Antibody replacements against a DUF3303 protein

Target, a DUF3303 domain-containing protein from Chloroflexota (possibly one domain of it): MRFHIKGQHSPENCFSGHGLTSPVSNWPERCKELGIDFVAGGACNPEHSIFMLVETDDMDKITELVNPVLGRFVYEVTPVRAVV

Starting antibody Fv: VH: QVQLVQSGAEVKKPGSSVKVSCKASGGIFSYSHFSWVRQAPGQGLEWMGSISPLDGETNYAQKFQGRVTITADESTSTAYMELSSLRSEDTAVYYCARESVLYFSHWGQGTLVTVSS VL: DIQMTQSPSSVSASVGDRVTITCRASQGILKDLNWYQQKPGKAPKLLIYAASYLKSGVPSRFSGSGSGTDFTLTISSLQPEDFATYYCQQTYSYYTFGQGTKVEIK

Structure prediction before any mutation:
């Protein structure tokens, strides 16, 4: 099943300026580690937001995926139909 | 499985530089973020810096800014840490670690660097 | 720089004891705190991330709690393999480790 995941953080909780490598490019490797198929992802810096399209049959893996940043980000998880 | 294999132990003189390698396997190198952490004998862990190989973004701890350079070579799946102007207090085991979004999920075996006159 | 102070520096305990280790941050770090275990001559091993989430494969006798500035790692019933040094790590701004807590056999 495919899920659209949108995460958004407040400006004061941004990774930029906090000496942390932005996790945006790290999500595909974390997905692989958890057995989640990473389809696509990106960031919208003006909105302080990220998105991911992932595939898994196990919703508990979606929770585990975002747990490291759950204190910084508000997440919306939406099941979507794959058309391609 | 993810594996990180580091280069061997080194003995260096004060004022010189050292470059430690960390060869990664079992992951997607471009999307694997790497950190370097050192540990002096009998002491705690000290983060030095990190790199994102995909875009070359680096971040360094303020203590090491200007002395440390972290690089990555996708063609060999290898991350590097170079520390310059070595002094005796730089004697430590140097670890590379693979990040999994804000935690270090896998660690290399460590590389002992000894700085002595 | 965010300073991380662990207490105690060492603890002497027996198998079966409950062990509690604390970590205090010099400023609020939300729940952005990890706990690692390190045995002599080995690389550290992640136990807990984001203050309270147990890494897969870590025994349930380990637990973490806290937010803001005060965090706790608890080992509910100490086992022989738990004699090690434990480090907290903040991940809010840069990565800063605590100085470590050594858990020794009594």
């Amino acid at each position: 099943m495919r899920f659209h995941i949108k995460g958004q953080h407040s400006p004061e909780n941004c990774f930029s300026g906090h000496g942390l490598t932005s996790p945006v490019s790290n999500w595909p490797e974390r997905c692989k580690e958890l057995g989640i198929d990473f389809v696509a992802g990106g960031a919208c810096n003006p909105e302080h937001s990220i998105f991911m399209l992932v595939e898994t049959d196990d919703m508990d893996k979606i929770t585990e995926l975002v747990n490291p940043v759950l204190g910084r980000f508000v997440y919306e998880v939406t099941p979507v139909r794959a058309v391609v | 499985q993810v594996q990180l294999v580091q280069s061997g132990a080194e003995v260096k003189k004060p004022g010189s530089s050292v470059k430690v390698s960390c060869k990664a396997s079992g992951g997607i190198f471009s999307y694997s973020h790497f950190s370097w952490v050192r540990q002096a004998p009998g002491q705690g862990l000290e983060w030095m810096g990190s790199i994102s190989p995909l875009d070359g973004e680096t971040n360094y701890a303020q203590k090491f800014q200007g002395r440390v350079t972290i690089t990555a070579d996708e063609s060999t799946s290898t991350a590097y840490m170079e520390l310059s102007s070595l002094r005796s207090e730089d004697t430590a085991v140097y670890y590379c670690a693979r990040e999994s979004v804000l935690y270090f999920s896998h660690w290399g075996q460590g590389t002992l660097v000894t700085v002595s006159s | 720089d965010i300073q991380m102070t662990q207490s105690p520096s060492s603890v002497s305990a027996s198998v079966g004891d409950r062990v509690t280790i604390t970590c205090r941050a010099s400023q609020g770090i939300l729940k952005d705190l990890n706990w690692y275990q390190q045995k002599p001559g080995k690389a550290p091993k992640l136990l807990i991330y984001a203050a309270s989430y147990l890494k897969s494969g870590v025994p349930s006798r380990f637990s973490g709690s806290g937010s803001g500035t005060d965090f706790t790692l608890t080992i509910s019933s100490l086992q022989p393999e738990d004699f090690a040094t434990y480090y907290c790590q903040q991940t809010y701004s840069y990565y800063t480790f605590g100085q470590g807590t050594k858990v020794e056999i009594k």

The site combines helical residues, including F15, H18, S25 to R30, E33 and N67, with loops at G19 to P23 and P68 to R72. Binder residues are marked heavy or light, and all others are the target's; numbering is sequential along each chain. The structures are computed, so every binding effect is a prediction, not a measurement. Each round alters the parent, the best design so far.

Round 1. Heavy Y31 lies against P28 and bonds to N26 through its backbone, heavy S52 hydrogen-bonds to S25, heavy N59 meets G19 to T21, and heavy L102 touches F15. Do heavy Y31W, S52Y, N59T and L102S leave affinity intact? Result: No, predicted affinity drops sharply, and the parent stays. The variant cannot be placed reliably. Crowding near S25 or lost cover on F15 might contribute.

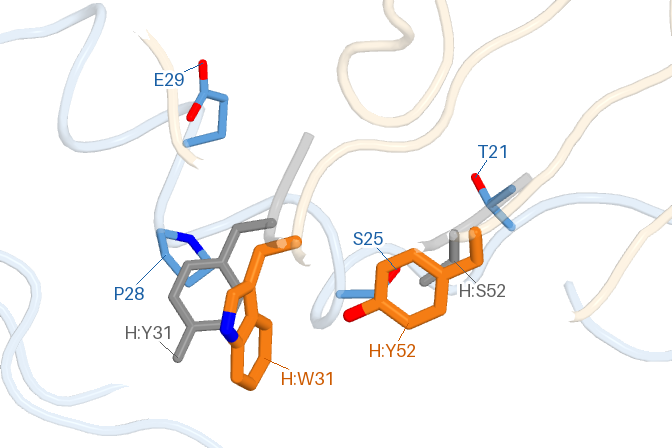
Heavy Y31W and S52Y near target T21, S25, P28 and E29, with old side chains gray, new ones orange and target residues blue. Only one of the repeated predictions is pictured each time, with dashes for its possible hydrogen bonds; the text goes by what most predictions agree on, which may be fewer bonds.

Round 2. Heavy I28 touches K32 and makes a backbone hydrogen bond to E29, while light D32 forms a salt bridge with R72. Characterise the outcome of heavy I28L with light D32Q. Result: Severely impaired binding is predicted, and the pair is dropped. No dependable structure emerges, so contacts cannot explain the loss.

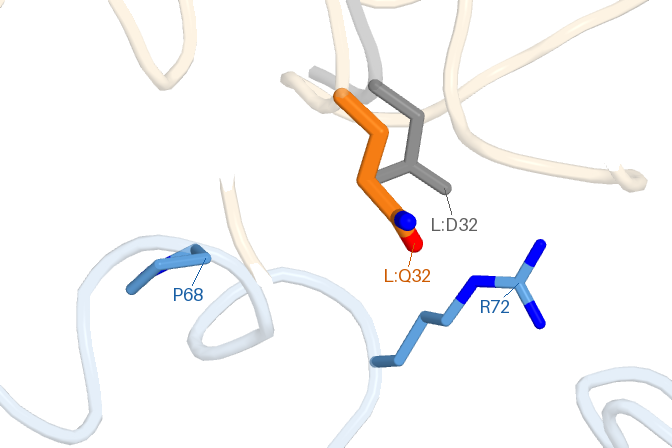
Light D32Q, laid onto the parent's pose, with target P68 and R72.

Round 3. Heavy S100 hydrogen-bonds to R30 and E33, and the framework residue light Y49 rests on N67 and P68. After heavy S100A and light Y49F, does the binder bind more or less avidly? Result: Far less avidly, the model suggests, so neither is kept. The pose is uncertain. Each replacement removes a hydroxyl, and the serine's may matter because it sits between charged partners.

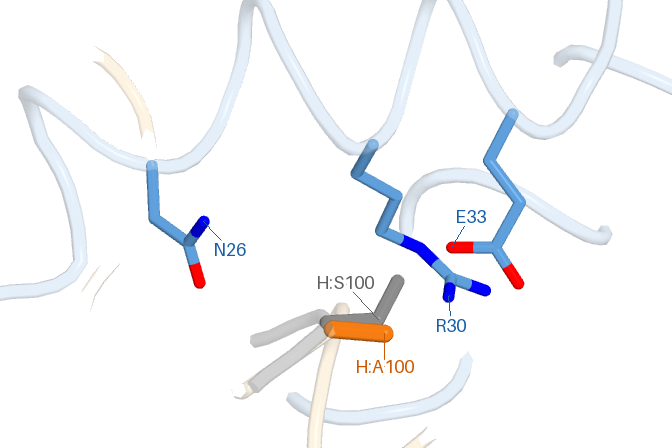
Heavy S100A, laid onto the parent's pose, with target N26, R30 and E33.

Round 4. Heavy H33 touches T21 and N26 and hydrogen-bonds to S25; light S93 lies against H18 and bonds to its backbone. How is binding affected by heavy H33W and light S93R? Result: Very negatively, by prediction, and the parent stands. There is no trustworthy placement. Both new side chains are larger and may not fit these close polar contacts.

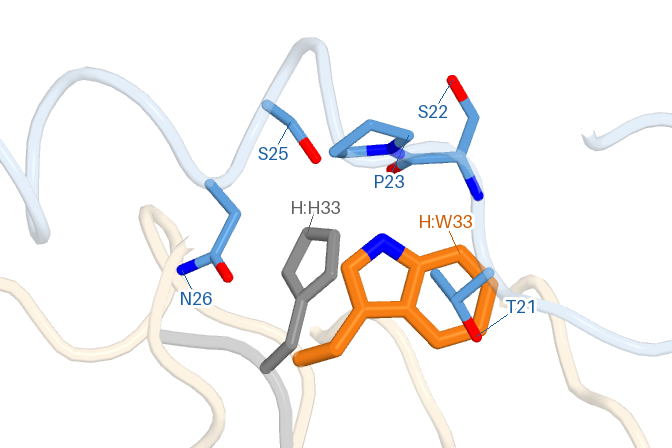
Heavy H33W, laid onto the parent's pose, with target T21, S22, P23, S25 and N26.

Round 5. Heavy R98 forms salt bridges with E29 and E33, heavy S100 bonds to R30 and E33, light Y53 touches N67, and light S93 meets H18. With heavy R98I and S100F plus light Y53R and S93G, is the variant better, worse or the same? Result: Much worse in predicted binding, and it is set aside. Its position is unresolved, but hydrophobic groups are plausibly poor partners for this charged helix face.

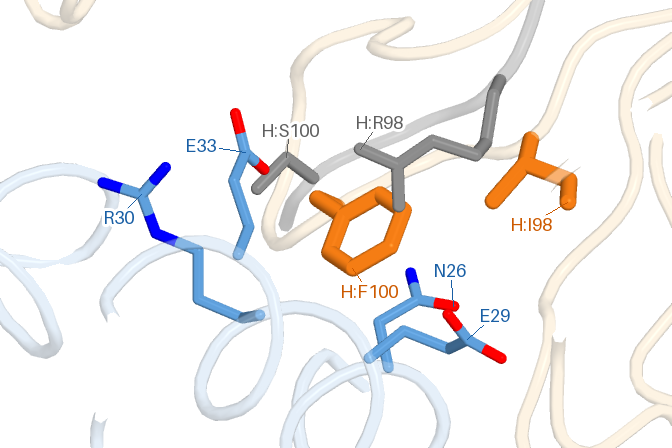
Heavy S100F and R98I with target N26, E29, R30 and E33.

Round 6. Heavy S30 has no lasting contact, heavy Y103 bonds to R30 and touches P68, and light Y53 meets N67. Do heavy S30I, heavy Y103R and light Y53F leave affinity intact? Result: Yes, predicted affinity is about the same, and the parent is retained. Heavy R103 gains a salt bridge with E33 but sits near the like-charged R30, which loses its bonds to heavy S100. These effects may cancel. Light F53 still touches N67, and heavy I30 stays unengaged.

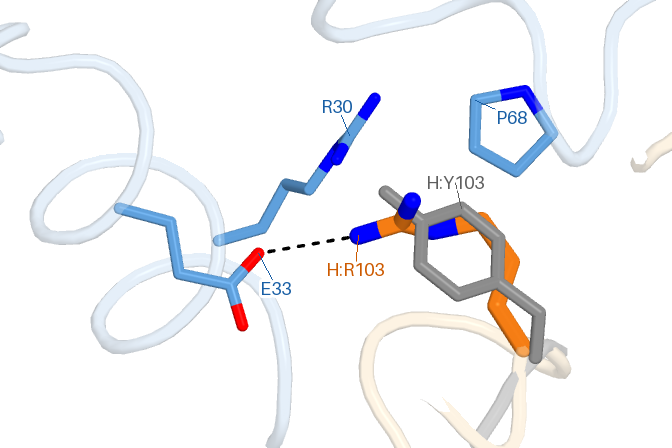
Heavy Y103R with target R30, E33 and P68.

Round 7. Heavy Y31 meets N26 and P28. Heavy V101 nestles among P23, N26, W27 and R30, with a backbone bond to N26. Characterise the outcome of heavy Y31K and V101Y. Result: Greatly impaired binding is expected, and both are discarded. No convincing complex is modelled. Tyrosine may overfill the valine's niche, and lysine offers P28 no ring to lie against.

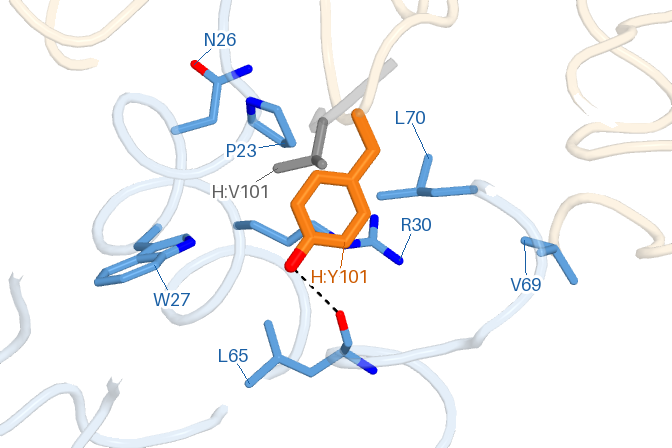
Heavy V101Y with target P23, N26, W27, R30, L65, V69 and L70.

Round 8. Heavy S32 grazes N26 and E29, light Y49 and Y53 adjoin N67, and light Y92 hydrogen-bonds to N13 and lies along R72. After heavy S32G and light Y49F, Y53V and Y92I, is binding more or less avid? Result: Much less avid, as computed, so the parent remains. The pose is unreliable. One possible cost is that isoleucine cannot reproduce the tyrosine's bond to N13.

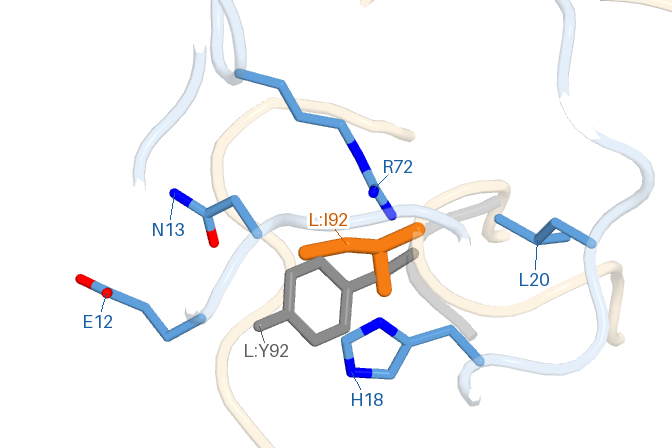
Light Y92I, laid onto the parent's pose, with target E12, N13, H18, L20 and R72.

Round 9. Heavy Y31 touches P28, heavy V101 sits against W27, light Y92 meets N13 and R72, and light Y95 covers L20. How is binding affected by heavy Y31W and V101I with light Y92W and Y95V? Result: The predicted effect is strongly negative, and none carries forward. The model settles on no clear arrangement. Most of these replacements add bulk, perhaps where the fit is already close.

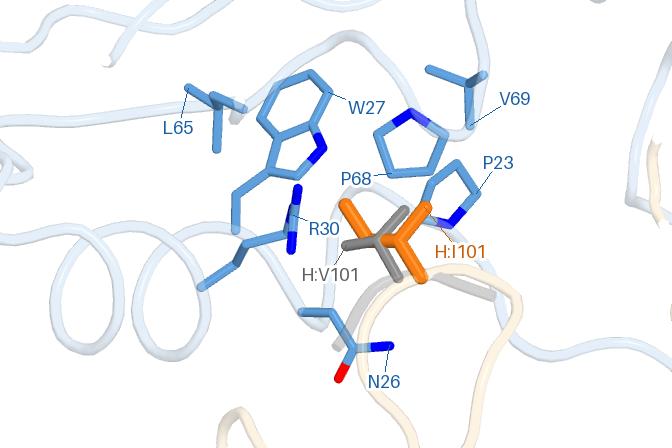
Heavy V101I with target P23, N26, W27, R30, L65, P68 and V69.

Round 10. Heavy S52 bonds to S25, while heavy E99 and S105 only brush N26 and E33, respectively. Is the heavy S52T, E99Y and S105K variant better, worse or the same? Result: Far worse in modelled binding, leaving the parent in place. Without a credible structure the cause is unclear, though added bulk or altered CDR-H3 charge could be involved.

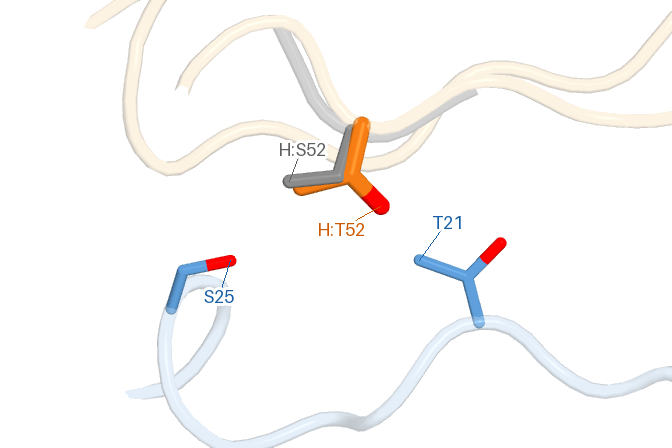
Heavy S52T, laid onto the parent's pose, with target T21 and S25.

Round 11. Light K31 has no stable contact. Light Y94 touches H18 and G19 and pairs backbone to backbone with H18. Do light K31V and Y94T leave affinity intact? Result: Predicted affinity actually increases, and this becomes the parent. Light T94 keeps the backbone bond and the G19 contact, suggesting the ring is dispensable. Light V31 skims G71, light S93 gains a bond to H18, and light D32 nestles against R72, although light T91 loses its bond there. Removing a positive charge near R72 may also help.

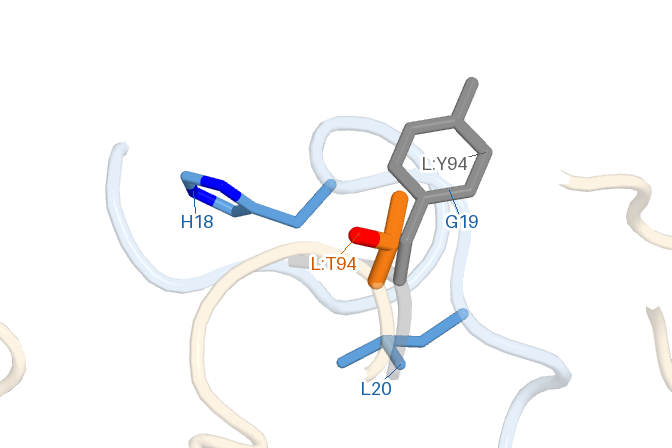
Light Y94T with target H18, G19 and L20.

Round 12. Heavy S30 is unengaged, heavy S52 bonds to S25, and light Y53 touches N67. Characterise the outcome of heavy S30I, heavy S52A and light Y53F. Result: Improved binding is predicted, and all three carry forward. Light F53 now reaches L70 as well, a suitable hydrophobic partner, and light T91 regains its bond to R72. Heavy A52 only grazes T21 and S25, so smallness may matter more there than a hydroxyl. Heavy I30 still makes no lasting contact.

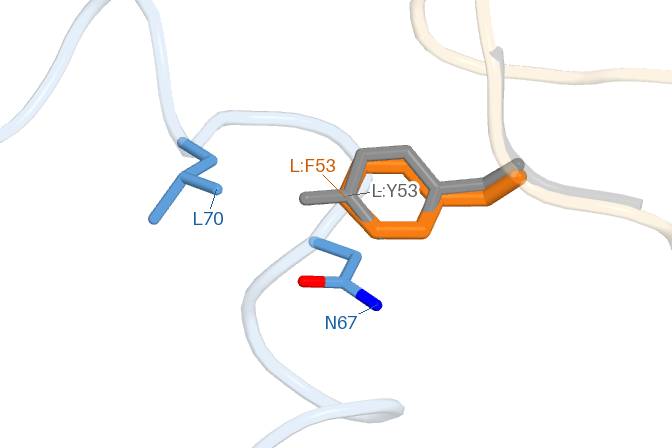
Light Y53F with target N67 and L70.

Round 13. Heavy G27 brushes E29 and K32, heavy L54 touches S25, and heavy S100 bonds to R30 and E33. After heavy G27E, L54V and S100T, is binding more or less avid? Result: Far less avid, the prediction says, and the parent holds. Heavy E27 brings negative charge close to E29, and heavy T100 touches R30 but loses the serine's hydrogen bonds. Either could be costly. Heavy V54 still meets S25.

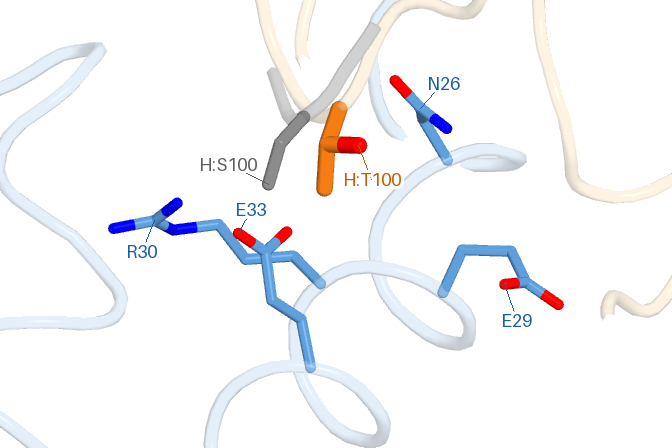
Heavy S100T with target N26, E29, R30 and E33.

Round 14. Heavy I28 meets E29 and K32, heavy Y103 meets R30 and P68, light D32 forms a salt bridge with R72, and light K55 grazes E33. How is binding affected by heavy I28L and Y103R with light D32Q and K55Q? Result: Positively, by prediction, giving a new parent. Heavy L28 adds contact with P28, and heavy R103 pairs with E33 despite nearby R30. Light Q32 hydrogen-bonds to R72, light V31 reaches L70, and light Q55 has no lasting contact. Heavy I28L and light D32Q fared badly in round 2, so their effect seems to depend on the surrounding residues.

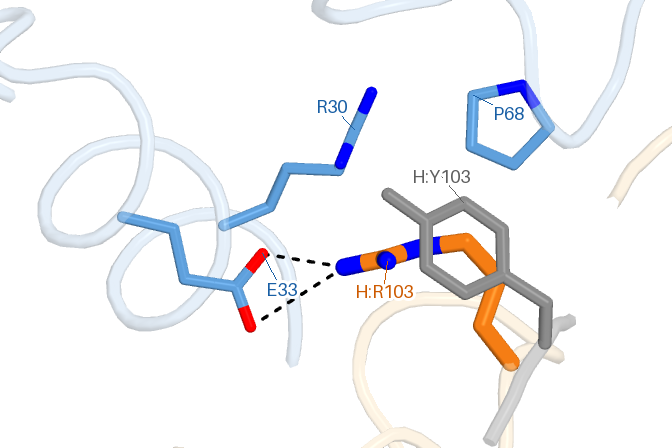
Heavy Y103R with target R30, E33 and P68.

Round 15. Heavy G26 brushes K32, light S93 hydrogen-bonds to H18, and light T94 pairs with the H18 backbone. With heavy G26Y and light S93Y and T94Y, is the variant better, worse or the same? Result: Worse in predicted binding, so the parent is kept. Heavy Y26 finds no steady partner. Both light tyrosines touch H18, but light Y93 lacks the serine's bond, and heavy N59 loses its bond to T21. Extra ring contact apparently does not compensate.

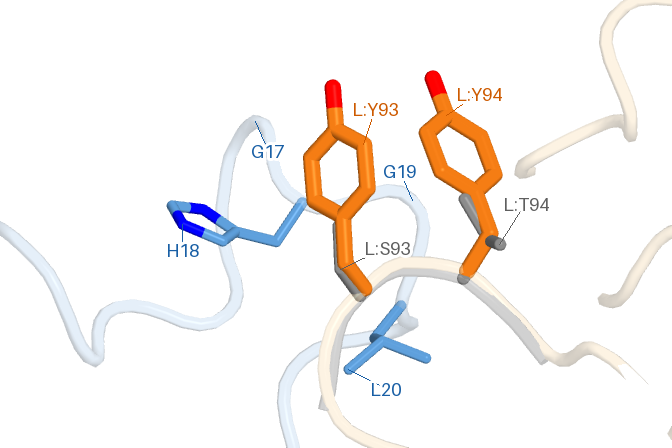
Light T94Y and S93Y with target G17, H18, G19 and L20.

Round 16. Heavy Y31 meets N26 and P28, heavy H33 bonds to S25, heavy R103 pairs with E33, and light Y49 rests on N67 and P68. Do heavy Y31H, H33L and R103Y with light Y49H leave affinity intact? Result: No, predicted affinity falls steeply, and the variant is dropped. Heavy H31 bonds to the S25 backbone instead of N26, and heavy V101 also loses its N26 bond. Heavy L33 cannot bond to S25, light H49 misses N67, and heavy Y103 trades the salt bridge for contacts with R30 and P68. Weaker anchoring around N26 is a plausible cause.

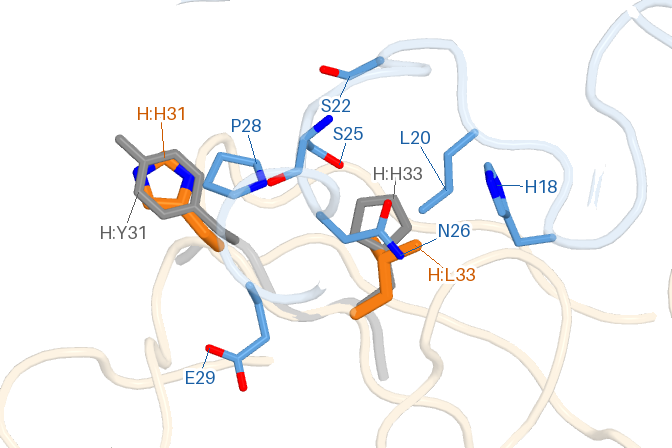
Heavy H33L and Y31H with target H18, L20, S22, S25, N26, P28 and E29.

The best design overall comes from round 14: VH: QVQLVQSGAEVKKPGSSVKVSCKASGGLFIYSHFSWVRQAPGQGLEWMGSIAPLDGETNYAQKFQGRVTITADESTSTAYMELSSLRSEDTAVYYCARESVLRFSHWGQGTLVTVSS VL: DIQMTQSPSSVSASVGDRVTITCRASQGILVQLNWYQQKPGKAPKLLIYAASFLQSGVPSRFSGSGSGTDFTLTISSLQPEDFATYYCQQTYSTYTFGQGTKVEIK

It carries heavy I28L, S30I, S52A and Y103R, and light K31V, D32Q, Y53F, K55Q and Y94T. Its interface is modelled with confidence, and its predicted binding is far better than the start's.

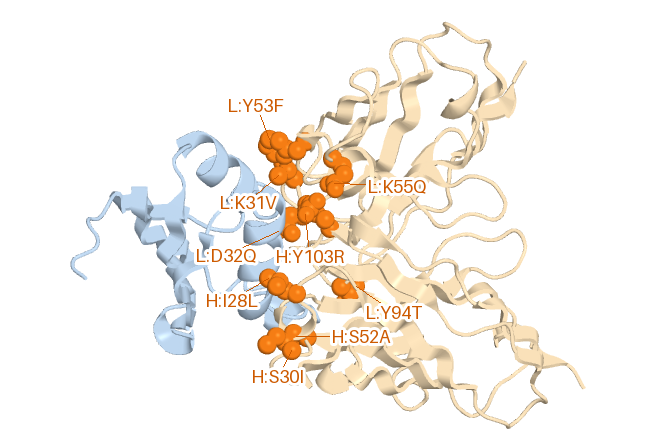
The whole final complex, target pale blue and binder pale orange, with side chains that differ from the start as orange spheres.

What does this target want? Replacements always come in groups here, so each positional preference is an inference. Along the helix from S25 to E33, the predictions favor heavy Y31 against P28, heavy H33 bonding to S25, and a compact heavy V101 beside W27, with heavy L102 covering F15. The acidic E29 and E33 suit heavy R98 and a small polar heavy S100, and arginine is accommodated at heavy 103. Heavy 52 seems best kept small.

On the light chain, the predictions favor aromatic rings at 49 and 53 against N67, P68 and L70, a hydrogen-bonding partner for R72 at 32, and Y92 between N13 and R72. Small hydroxyl-bearing residues at light 93 and 94 suit H18. They disfavor added bulk at heavy 52 and 101 or light 93, negative charge beside E29, and loss of the hydrogen bonds to N26 and E33.